# Editing a minibinder against a bacterial isomerase-domain protein

The target was a bacterial mycothiol-dependent maleylpyruvate isomerase metal-binding domain-containing protein.

Target sequence: MQDSITKAELIEKMRAARAEWEALLAQIGPERLSEPGVTGDWSVKDIVAHIGFWERSVLDGLRTGERGLQGEVDEINERVFHANRDRPLDEVLAEEREIYRQLLEAIEALPEDALAAPDRLAWTGGRPVWVLVAGNTYWHYPEHAESIRAWLARK

Starting binder sequence: MSARVFILIRRFVRASDGDYTEEAFFEFLRSQGVDDEEFLREAREFFEFMREIFGDALEFLLN

Computed backbone of the complex, before any changes:
């Protein structure tokens, strides 16, 4: 693995993984998107809310310099699950799609050298911006796609 | 760069009790049935890169 990525390459990877993710979701009957038990207690809707939360955290970092993360990852994920479990499906899906759109727009607007951000940026914890983007987009969707495909195979 | 390798690194970190050595990672991969030499070479490179970036704080990979 290399130390850096061009902005064009990052955007291409984001778009490609997003297209695969959306194609997978489109294969699922709308009546099944809220069915629990895809992974643990989570439905596809719950997974979408979870992805949207983490995408928003990166977007907030880019916009404001703060991610707004409080507590351990498992604790955060549990809070997000309970906060969103009873929200209407269409609201959750639309919100996450809008967050992704804004994240892509924010990346497109970044100067090329900002992707590898200096080690001392507080909100990245000293990590390159592109790694945080990758870990919450094109490395993240496939992980959940794996769970969804396994669930679909179980019927 | 491979999403499959990244997924396995996250699983390792989630399963680990803070022992993020390369040795522990490769024992984890073995336990997962990973034996393809080209894949193992990619996994080593990716893990080394993650260790360089995150140091002892690999749990920050989780979401």
């Amino acid at each position: 693995m290399q130390d850096s990525i061009t902005k064009a390459e990052l955007i291409e990877k984001m778009r490609a993984a997003r297209a695969e993710w959306e194609a997978l979701l489109a294969q699922i009957g709308p009546e099944r998107l809220s069915e629990p038990g895809v992974t643990g207690d989570w439905s596809v809707k719950d997974i979408v809310a979870h992805i949207g939360f983490w995408e928003r955290s990166v977007l907030d970092g880019l916009r404001t310099g703060e991610r707004g993360l409080q507590g351990e990852v498992d604790e955060i994920n549990e809070r997000v699950f309970h906060a969103n479990r009873d929200r209407p499906l269409d609201e959750v899906l639309a919100e996450e799609r809008e967050i992704y759109r804004q994240l892509l727009e924010a990346i497109e607007a970044l100067p090329e050298d900002a992707l590898a951000a200096p080690d001392r940026l507080a909100w990245t914890g000293g990590r390159p911006v592109w790694v945080l983007v990758a870990g919450n987009t094109y490395w993240h969707y496939p992980e959940h796609a794996e769970s969804i495909r396994a669930w679909l195979a179980r019927k | 760069m491979s999403a499959r390798v990244f997924i396995l690194i996250r699983r390792f970190v989630r399963a680990s009790d803070g022992d993020y050595t390369e040795e522990a990672f490769f024992e984890f991969l073995r336990s997962q049935g990973v034996d393809d030499e080209e894949f193992l070479r990619e996994a080593r490179e990716f893990f080394e890169f993650m260790r360089e970036i995150f140091g002892d704080a690999l749990e920050f990979l989780l979401n």

All structures and outcomes described here were computed predictions, not laboratory measurements.

## Step 1: F54M

Binder residue F54, in helix 3, rested against the target's R127 and V131. Replacing it with methionine left predicted affinity about the same, and the starting design remained the reference, the best design so far. M54 lost V131 but stayed against R127 and added a backbone hydrogen bond to it. A flexible nonpolar chain apparently could stand in for the ring.

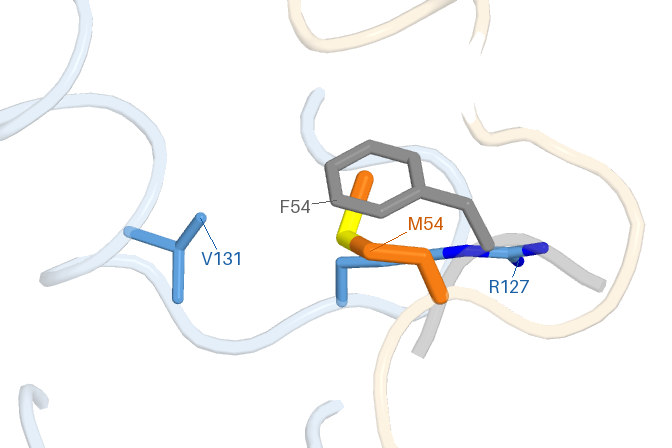
F54M beside target R127 and V131, with the old side chain in gray, the new one in orange and target residues in blue. Throughout, dashed lines are the polar contacts of just the one model drawn; some don't hold up in repeat predictions, and the text doesn't count them.

## Step 2: E45D

E45, in binder helix 3, only grazed the target's M1. Shortening it to aspartate made no appreciable difference to the prediction, so the edit was not kept. D45 had no lasting contact with the target, and there had probably been little to lose.

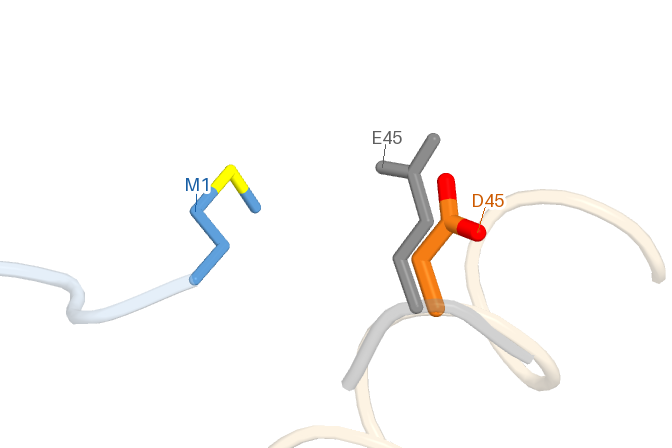
E45D near target M1.

## Step 3: F6Y + F46M

Both binder phenylalanines lay against target W139, with F6 in helix 1 also touching G135 and F46 in helix 3 also touching the target's M1. The variant came out level in the prediction, and the reference stood. Y6 kept both partners, while M46 kept only W139. Packing around this tryptophan seemed to tolerate other sizeable, largely nonpolar side chains, although opposing effects could have cancelled.

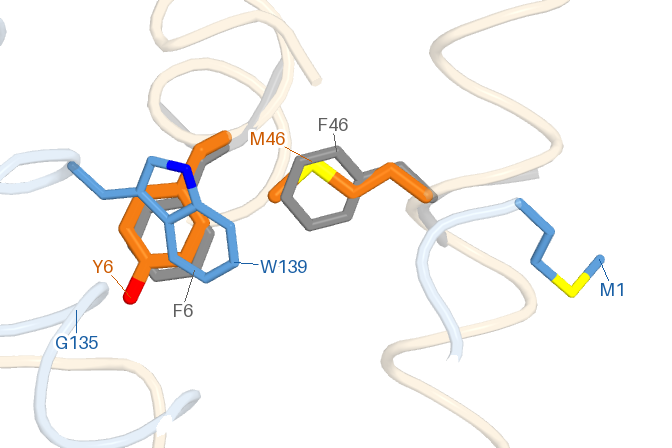
F6Y + F46M with target M1, G135 and W139.

## Step 4: F54W

The binder's F54, lying against target R127 and V131, was enlarged to tryptophan. Predicted affinity decreased, and the edit was dropped. W54 touched the same two residues, but binder N63 lost a backbone hydrogen bond to target N77. That bond had also vanished without penalty in step 1, so the contacts did not explain the result. The larger ring may simply have fitted less comfortably.

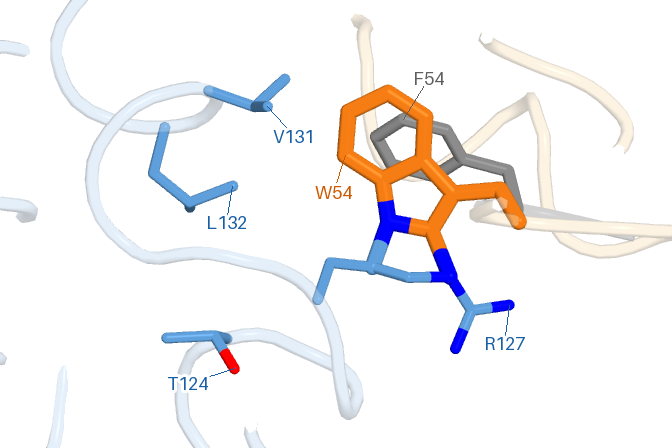
F54W among target T124, R127, V131 and L132.

## Step 5: F49Y + F54R

In binder helix 3, F49 touched target M1, D3 and W130, and F54 touched R127 and V131. Changing them to tyrosine and arginine was predicted to destabilize the complex, and neither edit was kept. Y49 exchanged target D3 for Q2. R54 formed a hydrogen bond to the backbone of target G125 but lost both packing partners. A positive charge near R127 may have been unfavorable, though its effect could not be separated from that of F49Y.

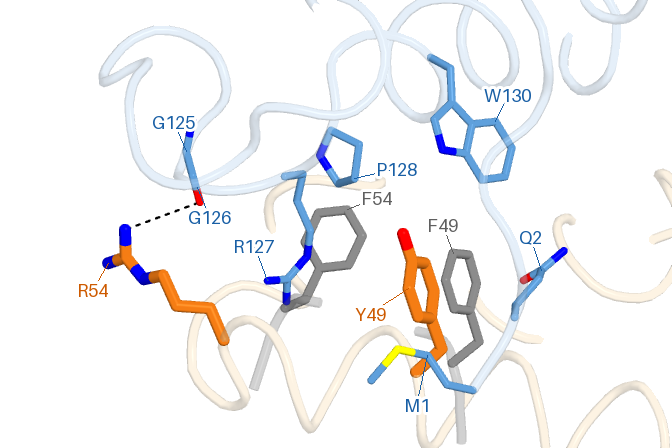
F49Y + F54R with target residues including Q2, G125, R127 and W130.

## Step 6: F54Y + F60Y + L62Y

Tyrosine replaced three binder residues: F54, against target R127 and V131, and the terminal loop's F60 and L62, against R127 and V73 respectively. This variant came out far behind in the prediction and was discarded. It could not be placed reliably on the target, so no new contacts could be read. Added bulk and polarity may have disturbed the loop, but no single edit could be blamed.

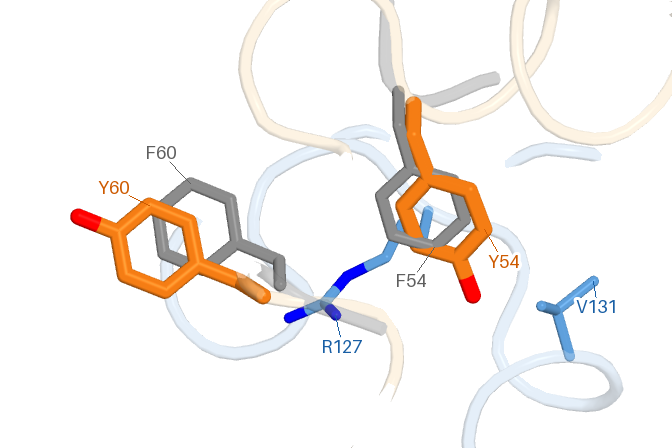
F54Y + F60Y beside target R127 and V131.

## Step 7: A3G + F6S + R10Y

In binder helix 1, A3 touched target P142, and F6 touched G135 and W139. Binder R10 formed a salt bridge with target E143 and a hydrogen bond to the G135 backbone. With all three replaced, predicted affinity decreased sharply, leaving the reference in place. No dependable binding arrangement emerged. The edits removed a ring and a positive charge while adding glycine, which tends to loosen helices, and any of these could have contributed.

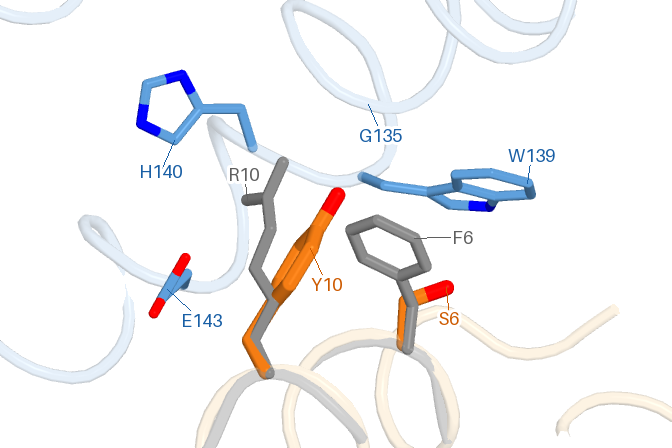
F6S + R10Y laid onto the earlier design's pose, with target G135, W139, H140 and E143.

## Step 8: F6Y + F54Y

Two binder rings each received a hydroxyl group: F6, against target G135 and W139, and F54, against target R127 and V131. The pair came out ahead in the prediction and became the new reference. Y6 stayed on W139 and Y54 on R127, but neither gained a hydrogen bond, so the contacts offered no clear explanation. Tyrosine may have suited partly exposed sites by preserving a flat ring while offering a polar tip to water. Neither edit was tested alone.

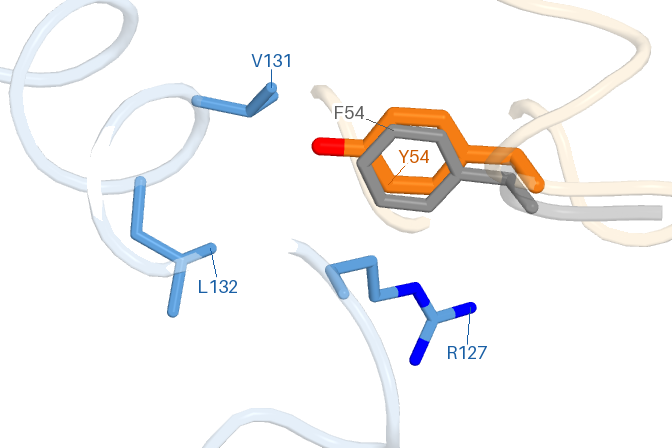
F54Y beside target R127, V131 and L132.

## Step 9: R10N + F49L + N63V

In the new reference, binder R10 paired with target E143, and binder F49 touched target M1, W130 and V131. The binder's last residue, N63, nestled against target W54 and H140 and made hydrogen bonds to N136, H140 and the G135 backbone. The three edits were predicted to destabilize the complex greatly and were not kept.

N10 merely brushed E143, L49 retained only W130, and V63 kept its packing without the hydrogen bonds. Binder L62 also left target V73. The combined loss of charge pairing, ring surface and hydrogen bonding probably accounted for the drop.

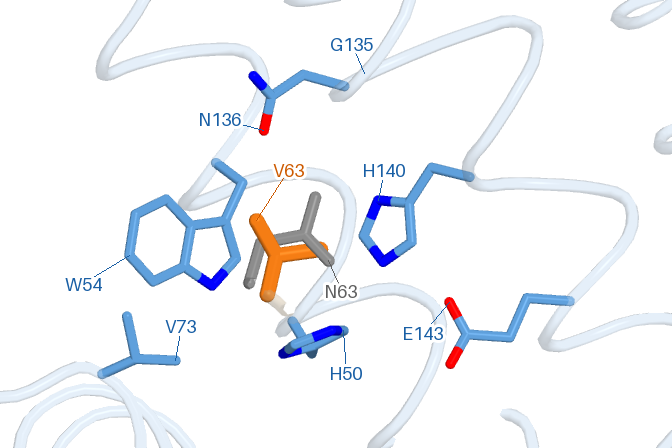
N63V with target residues including W54, G135, N136 and H140.

## Step 10: A3W + L62I + N63I

The binder's small A3 sat against target W139 and P142. In the binder's terminal loop, L62 touched target V73, while N63 occupied the site formed by W54, G135, N136 and H140. Predicted affinity fell steeply with the edits, and the reference was retained. The variant's position on the target was uncertain. Tryptophan may have crowded the alanine's site, and isoleucine could not supply the hydrogen bonds of an asparagine side chain.

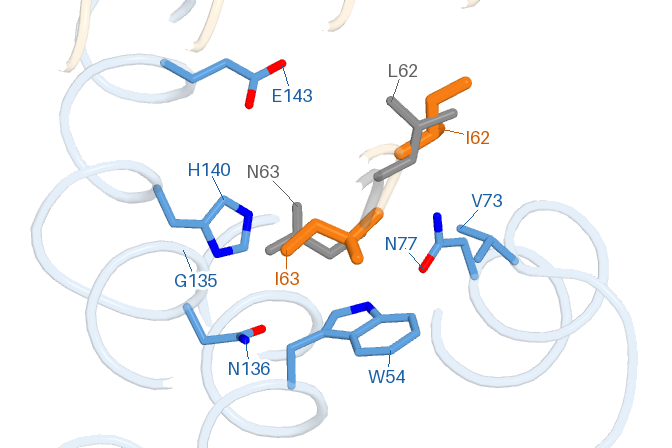
L62I + N63I with target residues including W54, V73, N136 and H140.

## Step 11: Y6R + F46M + I53R

Binder Y6 and F46 both leaned on target W139, and I53 in helix 3 lay against target R127 and P128. The variant finished far behind in the prediction and was set aside. No trustworthy bound structure was obtained. Since F46M had been tolerated in step 3, the arginines were the likelier cause: one removed a ring from W139, and the other put a positive charge near R127.

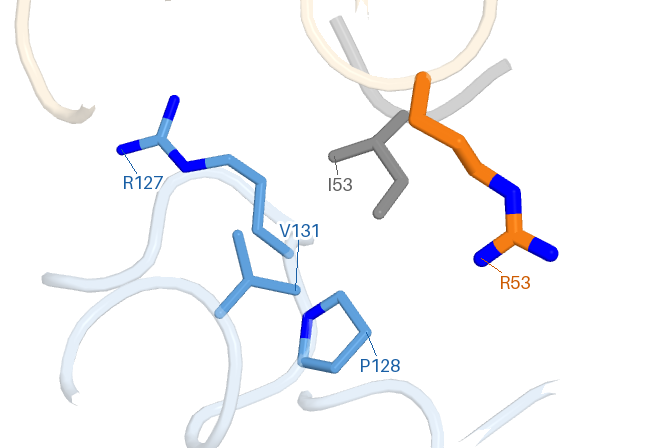
I53R beside target R127, P128 and V131.

## Step 12: R10G + E45R + F46Y

On the binder, R10 formed the salt bridge to target E143, E45 lightly touched target M1, and F46 rested on target W139. Editing all three was predicted to destabilize the complex severely, so the reference did not change. With no reliable placement, the cause remained open. One plausible contributor was glycine, which removed the partner of E143 and may have weakened helix 1.

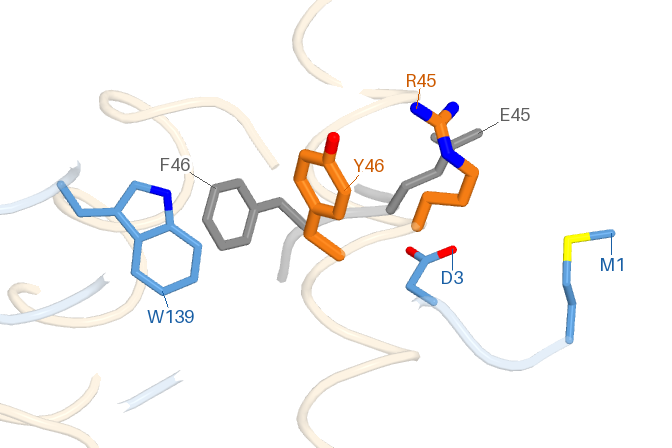
E45R + F46Y with target M1, D3 and W139.

## Step 13: Y6Q + N63S

Binder Y6 covered target W139, while binder N63 touched target W54 and hydrogen-bonded to G135, N136 and H140. A large decrease in predicted affinity followed their replacement, and both edits were dropped. The prediction did not settle on a credible complex. Glutamine lacked the aromatic face, and serine was perhaps too short to reach all of the asparagine's partners.

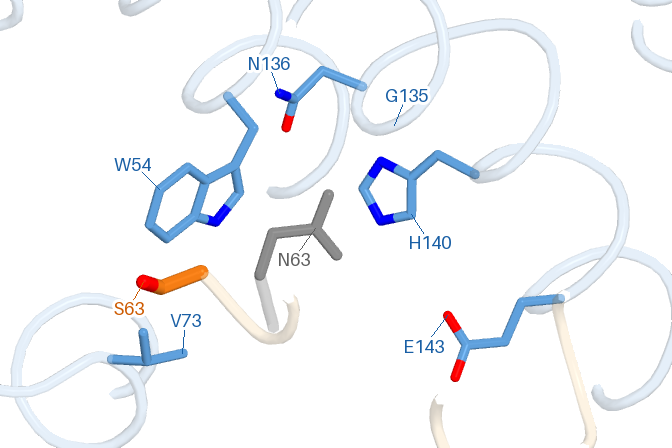
N63S laid onto the earlier design's pose, with target residues including W54, G135, N136 and H140.

## Step 14: Y6H + Y54W

The binder's Y6, on target W139, and Y54, on target R127, were exchanged for other aromatics. This pair came out far behind in the prediction, and the tyrosines stayed. H6 kept its packing and added a hydrogen bond to W139, while binder W54 added target V131 and a backbone hydrogen bond to R127. Binder F49 lost V131, but the contacts hardly explained so large a drop. As in step 4, tryptophan may have fitted poorly, and histidine may also have contributed.

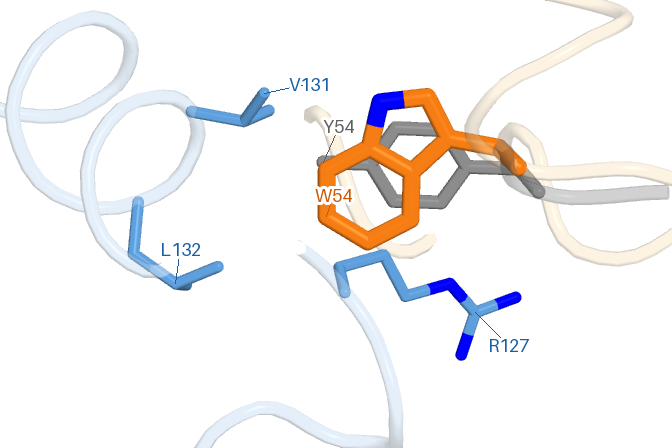
Y54W beside target R127, V131 and L132.

## Step 15: R10K

R10 in binder helix 1, the salt-bridge partner of target E143, was changed to lysine. Predicted affinity increased, and this variant became the reference. K10 preserved the salt bridge and also packed against E143, while the binder's M1 gained a backbone hydrogen bond to target W139. As the only edit, lysine earned the credit, perhaps because its slimmer end brought the same charge into a closer fit.

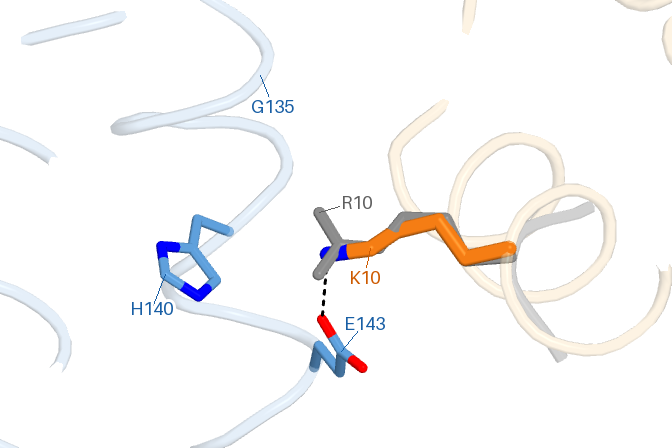
R10K with target G135, H140 and E143.

## Step 16: N63Q

Binder N63, seated among target W54, G135, N136 and H140, was lengthened by one methylene group. That alone was predicted to destabilize the complex strongly, and asparagine was retained. Q63 kept the other partners but lost both packing and hydrogen bonding with H140. Binder Y6, F60 and L62 also lost target G135, R127 and V73, respectively. The longer side chain probably displaced the terminal loop, suggesting that reach mattered here even when the amide was preserved.

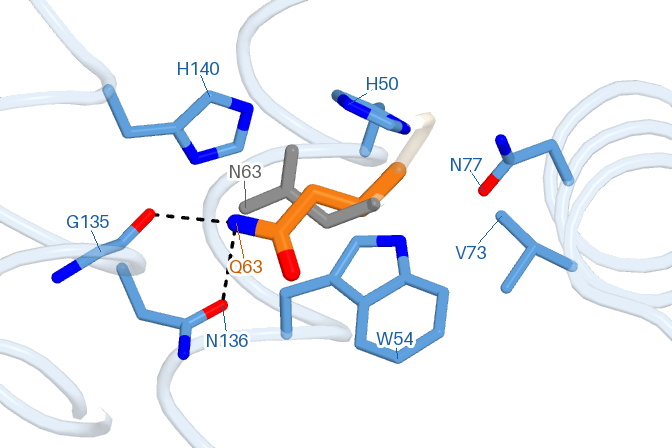
N63Q with target residues including W54, V73, G135, N136 and H140.

## Step 17: S2E + F46M + F60E

S2 in binder helix 1 only skimmed target W139, F46 in helix 3 pressed against it, and F60 in the loop lay on target R127. Together the edits were predicted to stabilize the complex, and all were carried into the reference.

E2 formed a salt bridge with target K13, and both packed against W139 and hydrogen-bonded to it. M46 touched target M1 and W139, and E60 formed a salt bridge with R127. Elsewhere, binder E42, M50 and I53 gained interactions with target M1, V131 and R127, respectively. Matching two positive target residues with glutamates was a plausible source of the gain, although no edit was isolated.

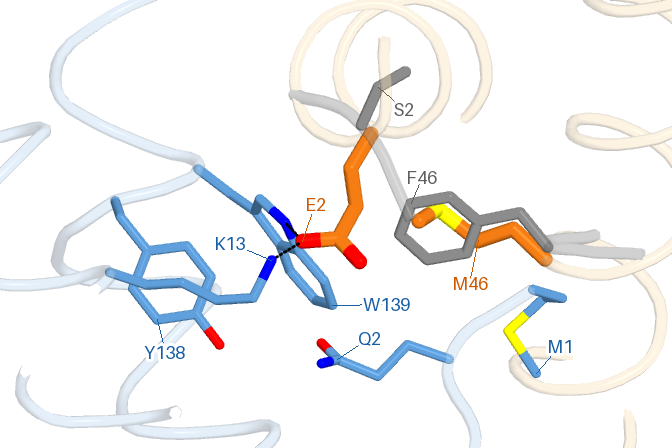
S2E + F46M with target M1, Q2, K13, Y138 and W139.

## Step 18: E2D + R11Y + L62H

In binder helix 1, E2 engaged target K13 and W139, and R11 formed a salt bridge with target E146. In the loop, L62 touched target V73. The variant fell far behind in the prediction and was not adopted. D2 held no consistent contact, Y11 only grazed E143 and E146, and H62 stayed on V73. Binder M50 lost target V131 and W139. Aspartate was probably too short and tyrosine lacked the charge, so the lost salt bridges offered a likely, if partial, explanation.

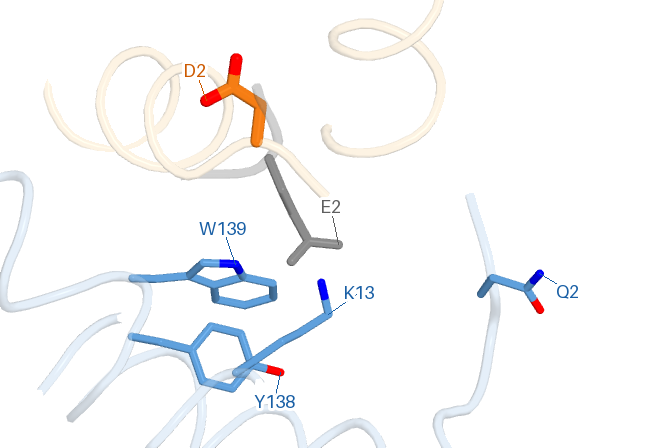
E2D with target Q2, K13, Y138 and W139.

## The resulting design: S2E + F6Y + R10K + F46M + F54Y + F60E

The best design was the reference from step 17, which also carried the edits of steps 8 and 15. It came out far ahead of the starting design in the prediction, and its interface was modelled with confidence.

Final binder sequence: MEARVYILIKRFVRASDGDYTEEAFFEFLRSQGVDDEEFLREAREMFEFMREIYGDALEELLN

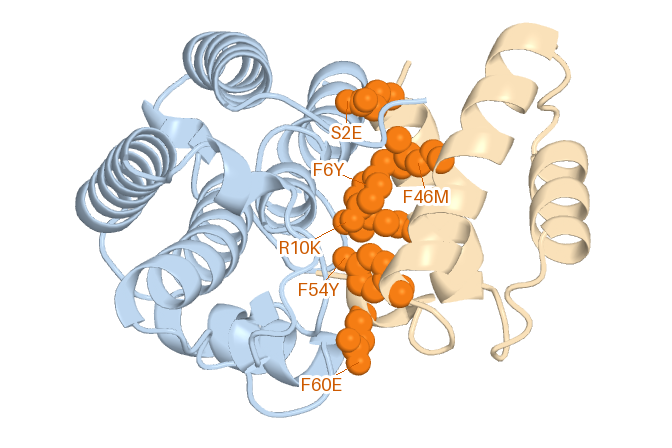
The whole final complex, with the target in pale blue, the binder in pale orange and the side chains that differ from the start as orange spheres.

## What the predictions favored for this target

The predictions favored surrounding target W139 with a small residue at binder position 3, tyrosine or phenylalanine at 6, methionine or phenylalanine at 46, and methionine at 50. Binder F49 and I53 extended this packing across target P128, W130 and V131. Position 54, against target R127, accepted phenylalanine or methionine and held tyrosine in the best design.

Around that packing, the favored design matched the target's charges. Binder E2 and E60 paired with target K13 and R127, while binder K10, R11 and R14 paired with target E143, E146 and D74. Lysine was preferred to arginine at position 10. In the terminal loop, the predictions favored keeping L62 on target V73 and especially N63, which lay against target W54 and hydrogen-bonded to G135, N136 and H140.

The clearest edits to avoid were tryptophan at 54 and glutamine at 63, each of which lowered predicted affinity alone. Other replacements of N63, loss of the ring at 6 or the charge at 10, and arginine near target R127 were also disfavored, though each was tested only alongside other edits.